Biochemist: The target is the transcriptional regulator MraZ from Mycoplasmatota: MGNFGNFERTLDDNLRVAIPTKFKDHFGSRFFLFRTFNNVLEMWTDADFNAESQKLDLIDLRDIEAIKYKRAFYQRIEEVTVDKVGRIKLTNNIVEKTSIKKDVVFVGIGNKVEIWSKEAYDSFDDEMNDEAYAKAATAIFNRNDKKGSE

The starting design is a 91-residue minibinder: SESIAEAVERDPQAAYRSLRAEAERVVNNFHENPTDETARAMKRVMELMLEYFRELRRLGLDSEPTKRSAKDLKFLFRGMLRFLQEYLAAQ

In silico complex, binder last:
């Protein structure tokens, strides 16, 4: 059902990396990599991509911000194919933009799987403290609490 | 019936495993049927995760297995927060 777990993998000399076996069934042999605006890669199923593409096809041409998003989305999406040994190939552009050096961590968070550079993954704890978590969570909880109290 | 604080003090790795399993369950339920009720279930588990982090800090629990478990839950919490934010924005 959901894709969970954190798996460290190493790029080979040809920028290929093995997909964790746990995630292979959900994503199949062909899927997409979306480079988020925080420069973390997301694995998108064919269905995820098609759904977003269909939404973007319906954008009002007078909505300038939506058009900017559509352009940015397609600049950040790349199709990948899983080879016979279960690897995908990353482009040089992806590796540079995400600051991936050699090691990556696949992070499963349910219906999404993220790919982090090892360095970004390792420093995550240092960049987020309990006060930052509490502040962000309080904003969400306050909004949700208002709806729940009615 | 056992609070998170009691569970962490008794066996922090067992507390981690139990909380992780509950987090996975509420995330799966939310993704299958995103509603106010499934969102609130995620929110409740996120509150338990914050209590877990607070208790680790209070007790000074910082062994390598504990640090890995906490990091794992922090990544999952970050994902749950994103999903909740997206859901509320779409309402």
């Amino acid at each position: 059902m959901g894709n969970f777990g954190n798996f460290e993998r190493t790029l080979d000399d040809n920028l290929r990396v093995a997909i964790p076996t746990k995630f292979k069934d959900h994503f199949g042999s062909r899927f997409f990599l979306f480079r988020t605006f925080n420069n973390v890669l997301e694995m998108w199923t064919d269905a995820d991509f098609n759904a977003e593409s269909q939404k973007l096809d319906l954008i009002d041409l007078r909505d300038i911000e939506a058009i900017k998003y559509k352009r940015a989305f397609y600049q950040r999406i790349e199709e990948v194919t899983v080879d016979k040994v279960g690897r995908i190939k990353l482009t040089n552009n992806i590796v540079e933009k995400t600051s991936i050096k050699k090691d990556v961590v696949f992070v499963g968070i349910g219906n999404k799987v993220e790919i982090w550079s090892k360095e970004a993954y390792d420093s995550f704890d240092d960049e987020m403290n309990d006060e930052a978590y509490a502040k962000a969570a309080t904003a969400i909880f306050n909004r949700n609490d208002k709806k729940g109290s009615e | 019936s056992e609070s998170i604080a009691e569970a962490v003090e008794r066996d922090p790795q067992a507390a981690y495993r139990s909380l992780r399993a509950e987090a996975e369950r509420v995330v799966n339920n939310f993704h299958e049927n995103p509603t106010d009720e499934t969102a609130r279930a995620m929110k409740r588990v996120m509150e338990l995760m914050l209590e877990y982090f607070r208790e680790l800090r209070r007790l000074g629990l910082d062994s390598e297995p504990t640090k890995r478990s906490a990091k794992d839950l922090k990544f999952l919490f970050r994902g749950m927060l994103r999903f909740l934010q997206e859901y509320l924005a779409a309402q």

Where do they meet?

Structural biologist: Binder helix 4 lies across the target's V107, W116, Y121 and F124, near the acidic E42 and E114. Helix 2 meets target F4 and the loop around N111, while helix 3 reaches target F141. All structures and effects of edits here are computed predictions, not measurements.

Biochemist: Is the E24R+V27Q+K74E variant predicted to bind worse than the starting design?

Structural biologist: Yes, far worse. Originally, binder E24 and V27 rest against target F4, and K74 against target Y133. The variant cannot be placed reliably, so no contacts reveal which edit matters. The starting design remains the current lead.

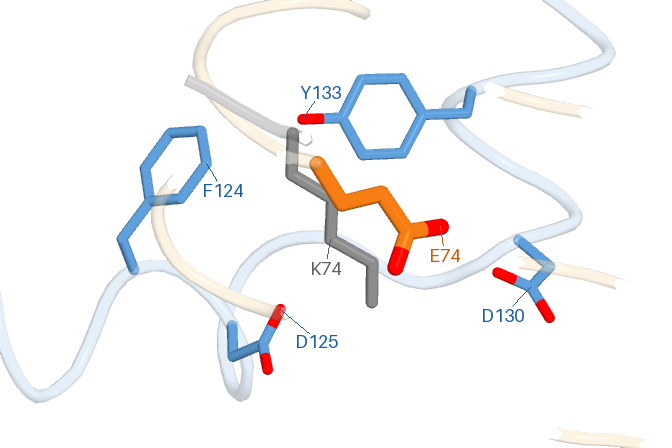
K74E is overlaid on the earlier pose, with the old side chain gray, the new one orange, and target F124, D125, D130 and Y133 blue. Throughout, dashed lines are the polar contacts of just the one model drawn; the description keeps to bonds found in a majority of the models.

Biochemist: Does K74V+L76M+F83Y impair predicted binding?

Structural biologist: Yes, severely. Binder position 74 trades target Y133 for M128, while M76 keeps target F4. Y83 leaves target I109 for G110 and the N111 backbone, contacts that binder H31 loses. The tyrosine may be competing with helix 2 for that loop.

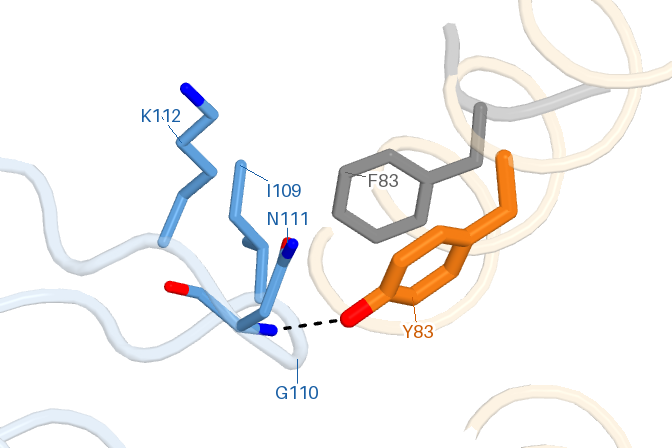
F83Y is shown with target I109, G110, N111 and K112.

Biochemist: Tell me if H31D+E47F+F83K compromises modelled binding.

Structural biologist: It doesn't; it strengthens it, and this becomes the current lead. Where F83 simply leaned on target I109, K83 hydrogen-bonds to that residue's backbone and to N111. D31 keeps histidine's bond to the target N111 backbone, and F47 offers target F141 a ring in place of an acid. Polar groups plausibly suit the loop and a hydrophobic one suits F141, though their contributions cannot be separated.

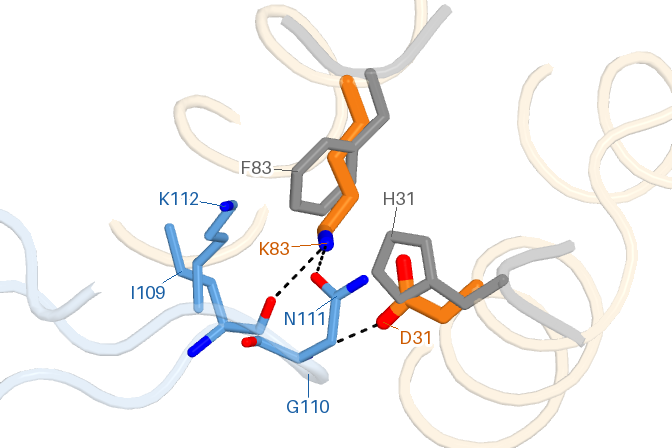
H31D+F83K is shown beside target I109, G110, N111 and K112.

Biochemist: True or false: F53Y+F77L+K83A is expected to make a weaker binder.

Structural biologist: True, much weaker. L77 still meets target Y133, but Y53 loses that contact, and the binder shifts. Alanine cannot make K83's hydrogen bonds to the target loop, which may remove an anchor.

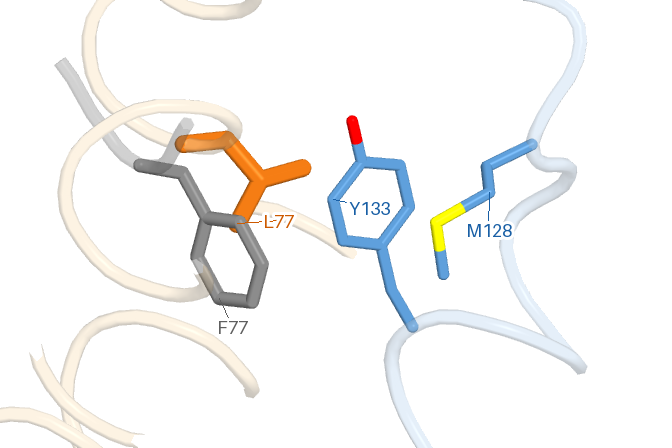
F77L is shown with target M128 and Y133.

Biochemist: Is E24F+L88T+Q91E predicted to bind worse than the current lead?

Structural biologist: Yes, it is worse. F24 touches target F4 as the glutamate did. T88 settles against target R143, which leucine only grazed, and binder position 91 has no lasting contact either way. These contacts don't explain the decline.

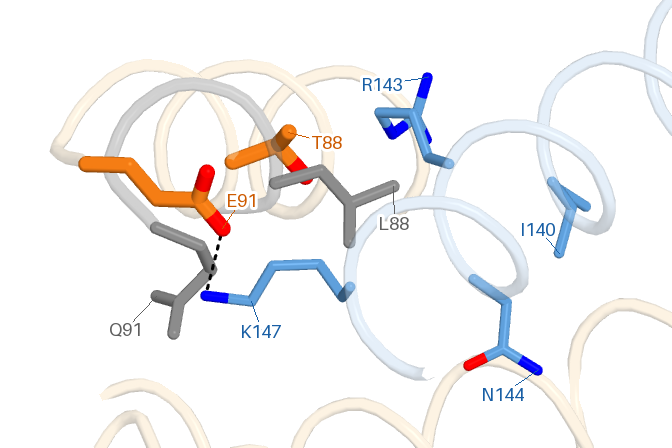
L88T+Q91E is shown with target I140, R143, N144 and K147.

Biochemist: Does E24D+F47I+R82F impair computed binding?

Structural biologist: Yes, binding is impaired. D24 and I47 keep their target partners, F4 and F141. F82, however, gives up arginine's salt bridge to target E42 and finds nothing in return. Leaving that acid unpaired is a likely cost.

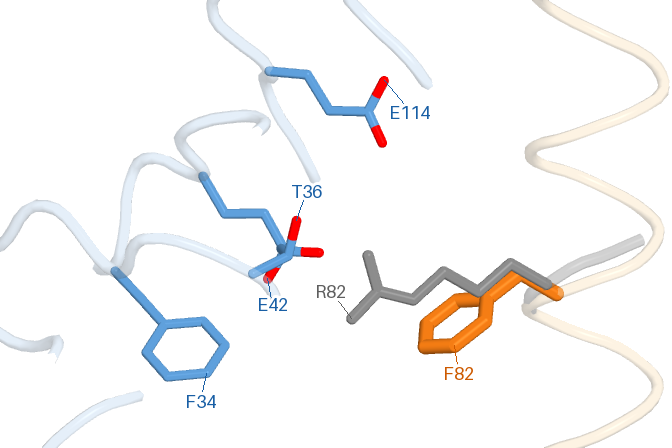
R82F is shown with target F34, T36, E42 and E114.

Biochemist: Tell me if D36L+F75Y+Q91N compromises predicted binding.

Structural biologist: Yes, it does. Binder positions 36 and 91 have no stable partner before or after. Y75 occupies phenylalanine's pocket among target V107, W116, Y121 and F124. It gains a hydrogen bond to the Y121 backbone, but binder K71 loses its own, so the hydroxyl may bring polarity to a hydrophobic site for no net gain.

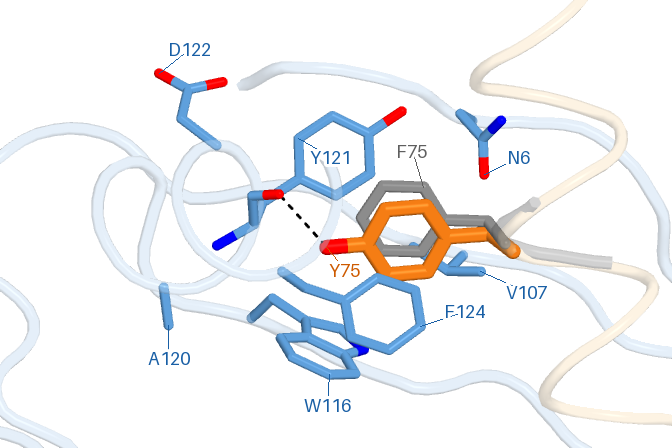
F75Y is shown among target V107, W116, Y121 and F124.

Biochemist: True or false: L50S+D72N+R78W weakens binding in the predictions.

Structural biologist: False; it barely shifts, and the edits are not kept. S50 loosens its hold on target Y133, while N72 preserves the hydrogen bond to target N6. W78 keeps target F124 but loses W116 and the E114 salt bridge. New contacts, including a bridge from binder E86 to target K112, may compensate.

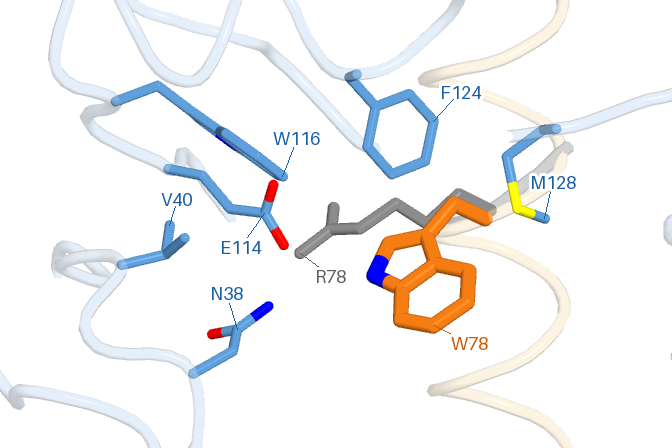
R78W is shown with target E114, W116, F124 and M128.

Biochemist: Is K71A+F75N+R78M expected to bind worse than the current lead?

Structural biologist: Yes, far worse, and no dependable arrangement emerges. The edits remove K71's salt bridge to target D122, R78's to target E114, and the ring in the pocket. Losing these neighbouring interactions together probably undermines helix 4's grip.

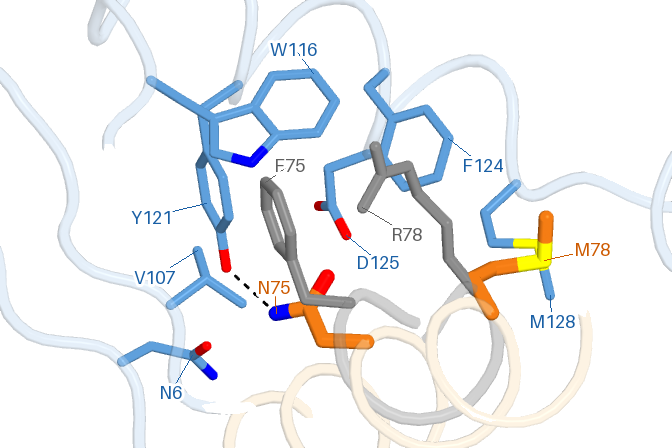
F75N+R78M is shown with target V107, W116, Y121 and F124.

Biochemist: Does F47L+F53M+F77W impair modelled binding?

Structural biologist: No, binding is left about the same, and the current lead stays. L47 still covers target F141. M53 and W77 both lose target Y133, with W77 just brushing A136, which suggests that this packing on Y133 is dispensable here.

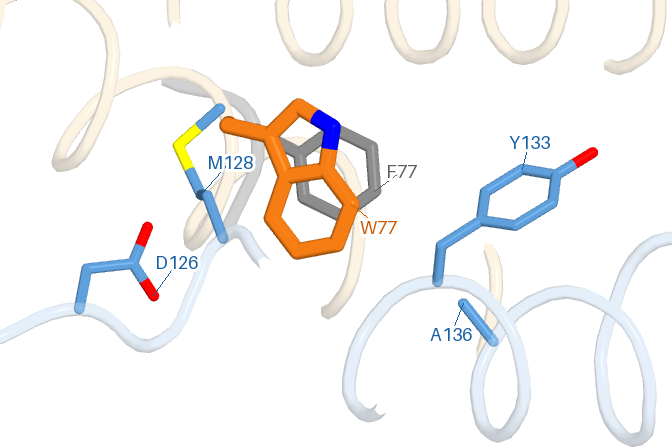
F77W is shown with target D126, M128, Y133 and A136.

Biochemist: Tell me if E24P+K74L+F75A compromises computed binding.

Structural biologist: Yes, badly. A75 hardly reaches the pocket that phenylalanine filled, probably leaving a cavity. L74 lies against target F124, D125 and M128 but lacks lysine's salt bridge to D125. P24 still meets target F4, although proline may strain helix 2.

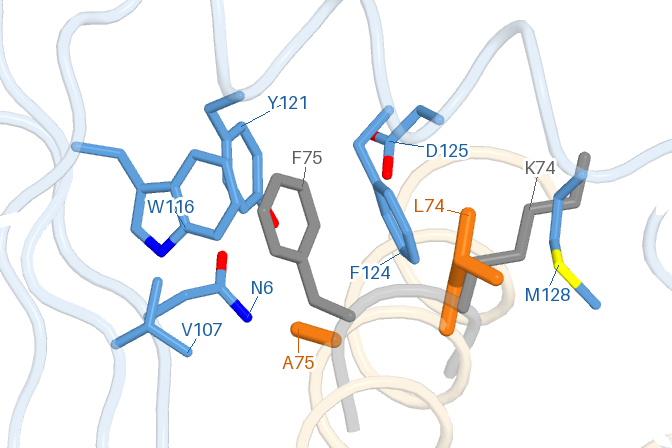
K74L+F75A is shown with target V107, W116, Y121, F124, D125 and M128.

Biochemist: True or false: R78E+R82H+L88K is predicted to make a weaker binder.

Structural biologist: True, by a wide margin. The arginines' salt bridges to target E114 and E42 vanish: E78 retains only target F124, and H82 scarcely reaches E42. K88, like leucine, makes only glancing contact. Bringing an acid to this acidic patch while removing positive charge is probably costly.

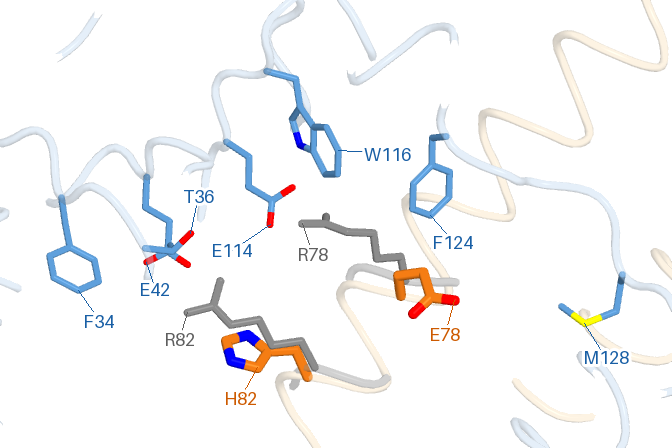
R78E+R82H is shown with target E42, E114, W116 and F124.

Biochemist: Is K43T+K74F+F77L predicted to bind worse than the current lead?

Structural biologist: No, it is roughly equivalent, and is not carried forward. F74 exchanges target D125 and Y133 for F124 and M128, while L77 keeps Y133. The binder shifts, with T43 against target A137, I140 and F141, and binder D36 bridging to target R143. These gains may offset the losses, including F47's contact with target F141.

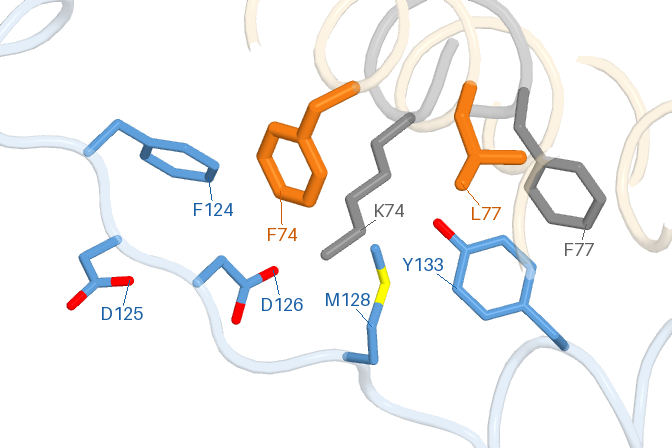
K74F+F77L is shown with target F124, D125, M128 and Y133.

Biochemist: Does R78Y+R82K+K83Y impair expected binding?

Structural biologist: Yes, greatly. K82 maintains the bridge to target E42, but Y78 loses target E114 and W116. Y83 hydrogen-bonds to the backbone of target I109, N111 and K112, so plentiful bonds are no guarantee. Since the R78W variant tolerates similar losses, the contacts don't fully explain this drop.

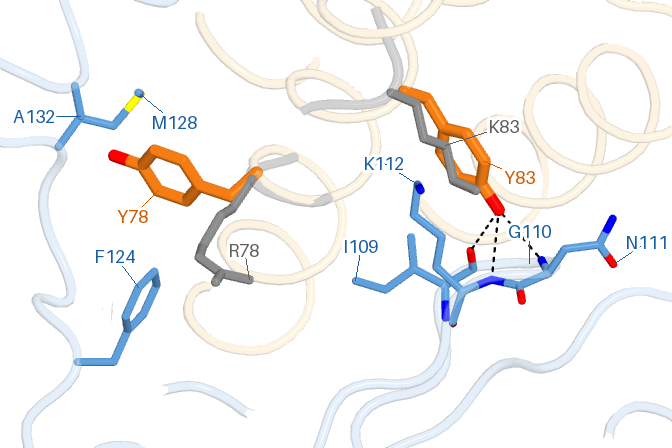
R78Y+K83Y is shown with target I109, N111, K112 and F124.

Biochemist: Tell me if R57M+K74E+F77H compromises predicted binding.

Structural biologist: Yes, severely, and the binder's placement becomes uncertain. In the current lead, R57 and K74 pair with target D130 and D125, and F77 rests on target Y133. Removing one positive charge and reversing another plausibly clashes with this acidic stretch.

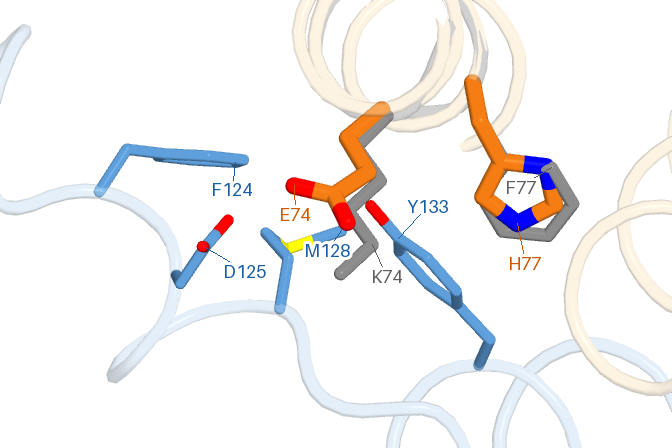
K74E+F77H is overlaid on the earlier pose beside target F124, D125, M128 and Y133.

Biochemist: True or false: F75M+R82K+A89D weakens modelled binding.

Structural biologist: False, it is predicted to be stronger and becomes the current lead. M75 touches the same pocket residues as phenylalanine, perhaps fitting them more flexibly. K82 keeps the bridge to target E42, and D89 adds one to target R143, where alanine had no partner. Binder M46 and L84 also gain contact with target F141. No single edit can take the credit.

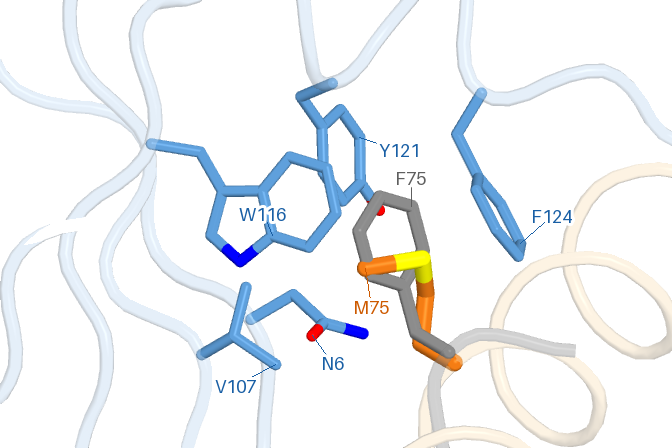
F75M is shown among target N6, V107, W116, Y121 and F124.

Biochemist: Is F47E+K83F+D89A predicted to bind worse than the current lead?

Structural biologist: Yes, it is worse. All three edits restore starting residues. E47 still touches target F141, but F83 lies against target I109 and K112 without lysine's hydrogen bonds, and A89 drops the bridge to target R143. That supports F47, K83 and D89 as a group.

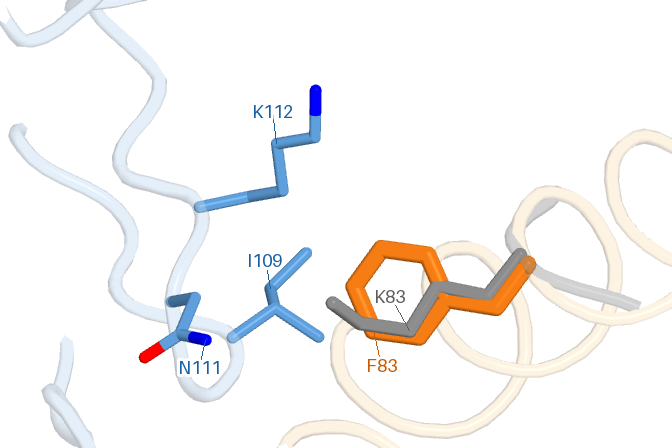
K83F is shown with target I109, N111 and K112.

Biochemist: Which design comes out best overall?

Structural biologist: The one carrying H31D+E47F+F75M+R82K+F83K+A89D, which has a confidently modelled interface and is predicted to bind far better than the start: SESIAEAVERDPQAAYRSLRAEAERVVNNFDENPTDETARAMKRVMFLMLEYFRELRRLGLDSEPTKRSAKDLKMLFRGMLKKLQEYLDAQ

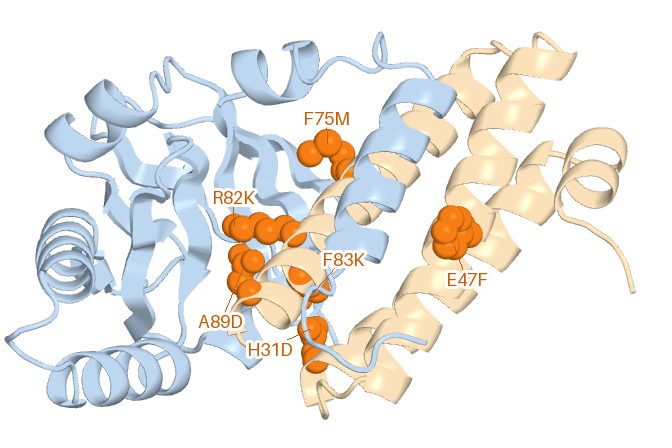
The final complex shows the target in pale blue and the binder in pale orange, with side chains that differ from the start as orange spheres.

Biochemist: What does this target want from a binder?

Structural biologist: The edits come in groups, so each preference is an inference. On binder helix 4, the predictions favor a sizeable nonpolar side chain, methionine or phenylalanine, at 75 for the target's V107, W116, Y121 and F124 pocket. Nearby they favor complementary charges: arginine at 78 for target E114, lysine or arginine at 82 for target E42, and aspartate at 89 for target R143. Binder K83 and D31 supply hydrogen bonds to the target loop around N111.

On the flanks, they favor phenylalanine or leucine at binder position 47 against target F141, and keeping binder E24, V27, N28 and L76 around target F4. Binder positions 53 and 77 tolerate some changes, as do 74 and 78 when other contacts appear. The predictions argue against small or polar residues at binder position 75, acids at 74 or 78, loss of the positive charge at 82, and alanine or aromatic rings at 83.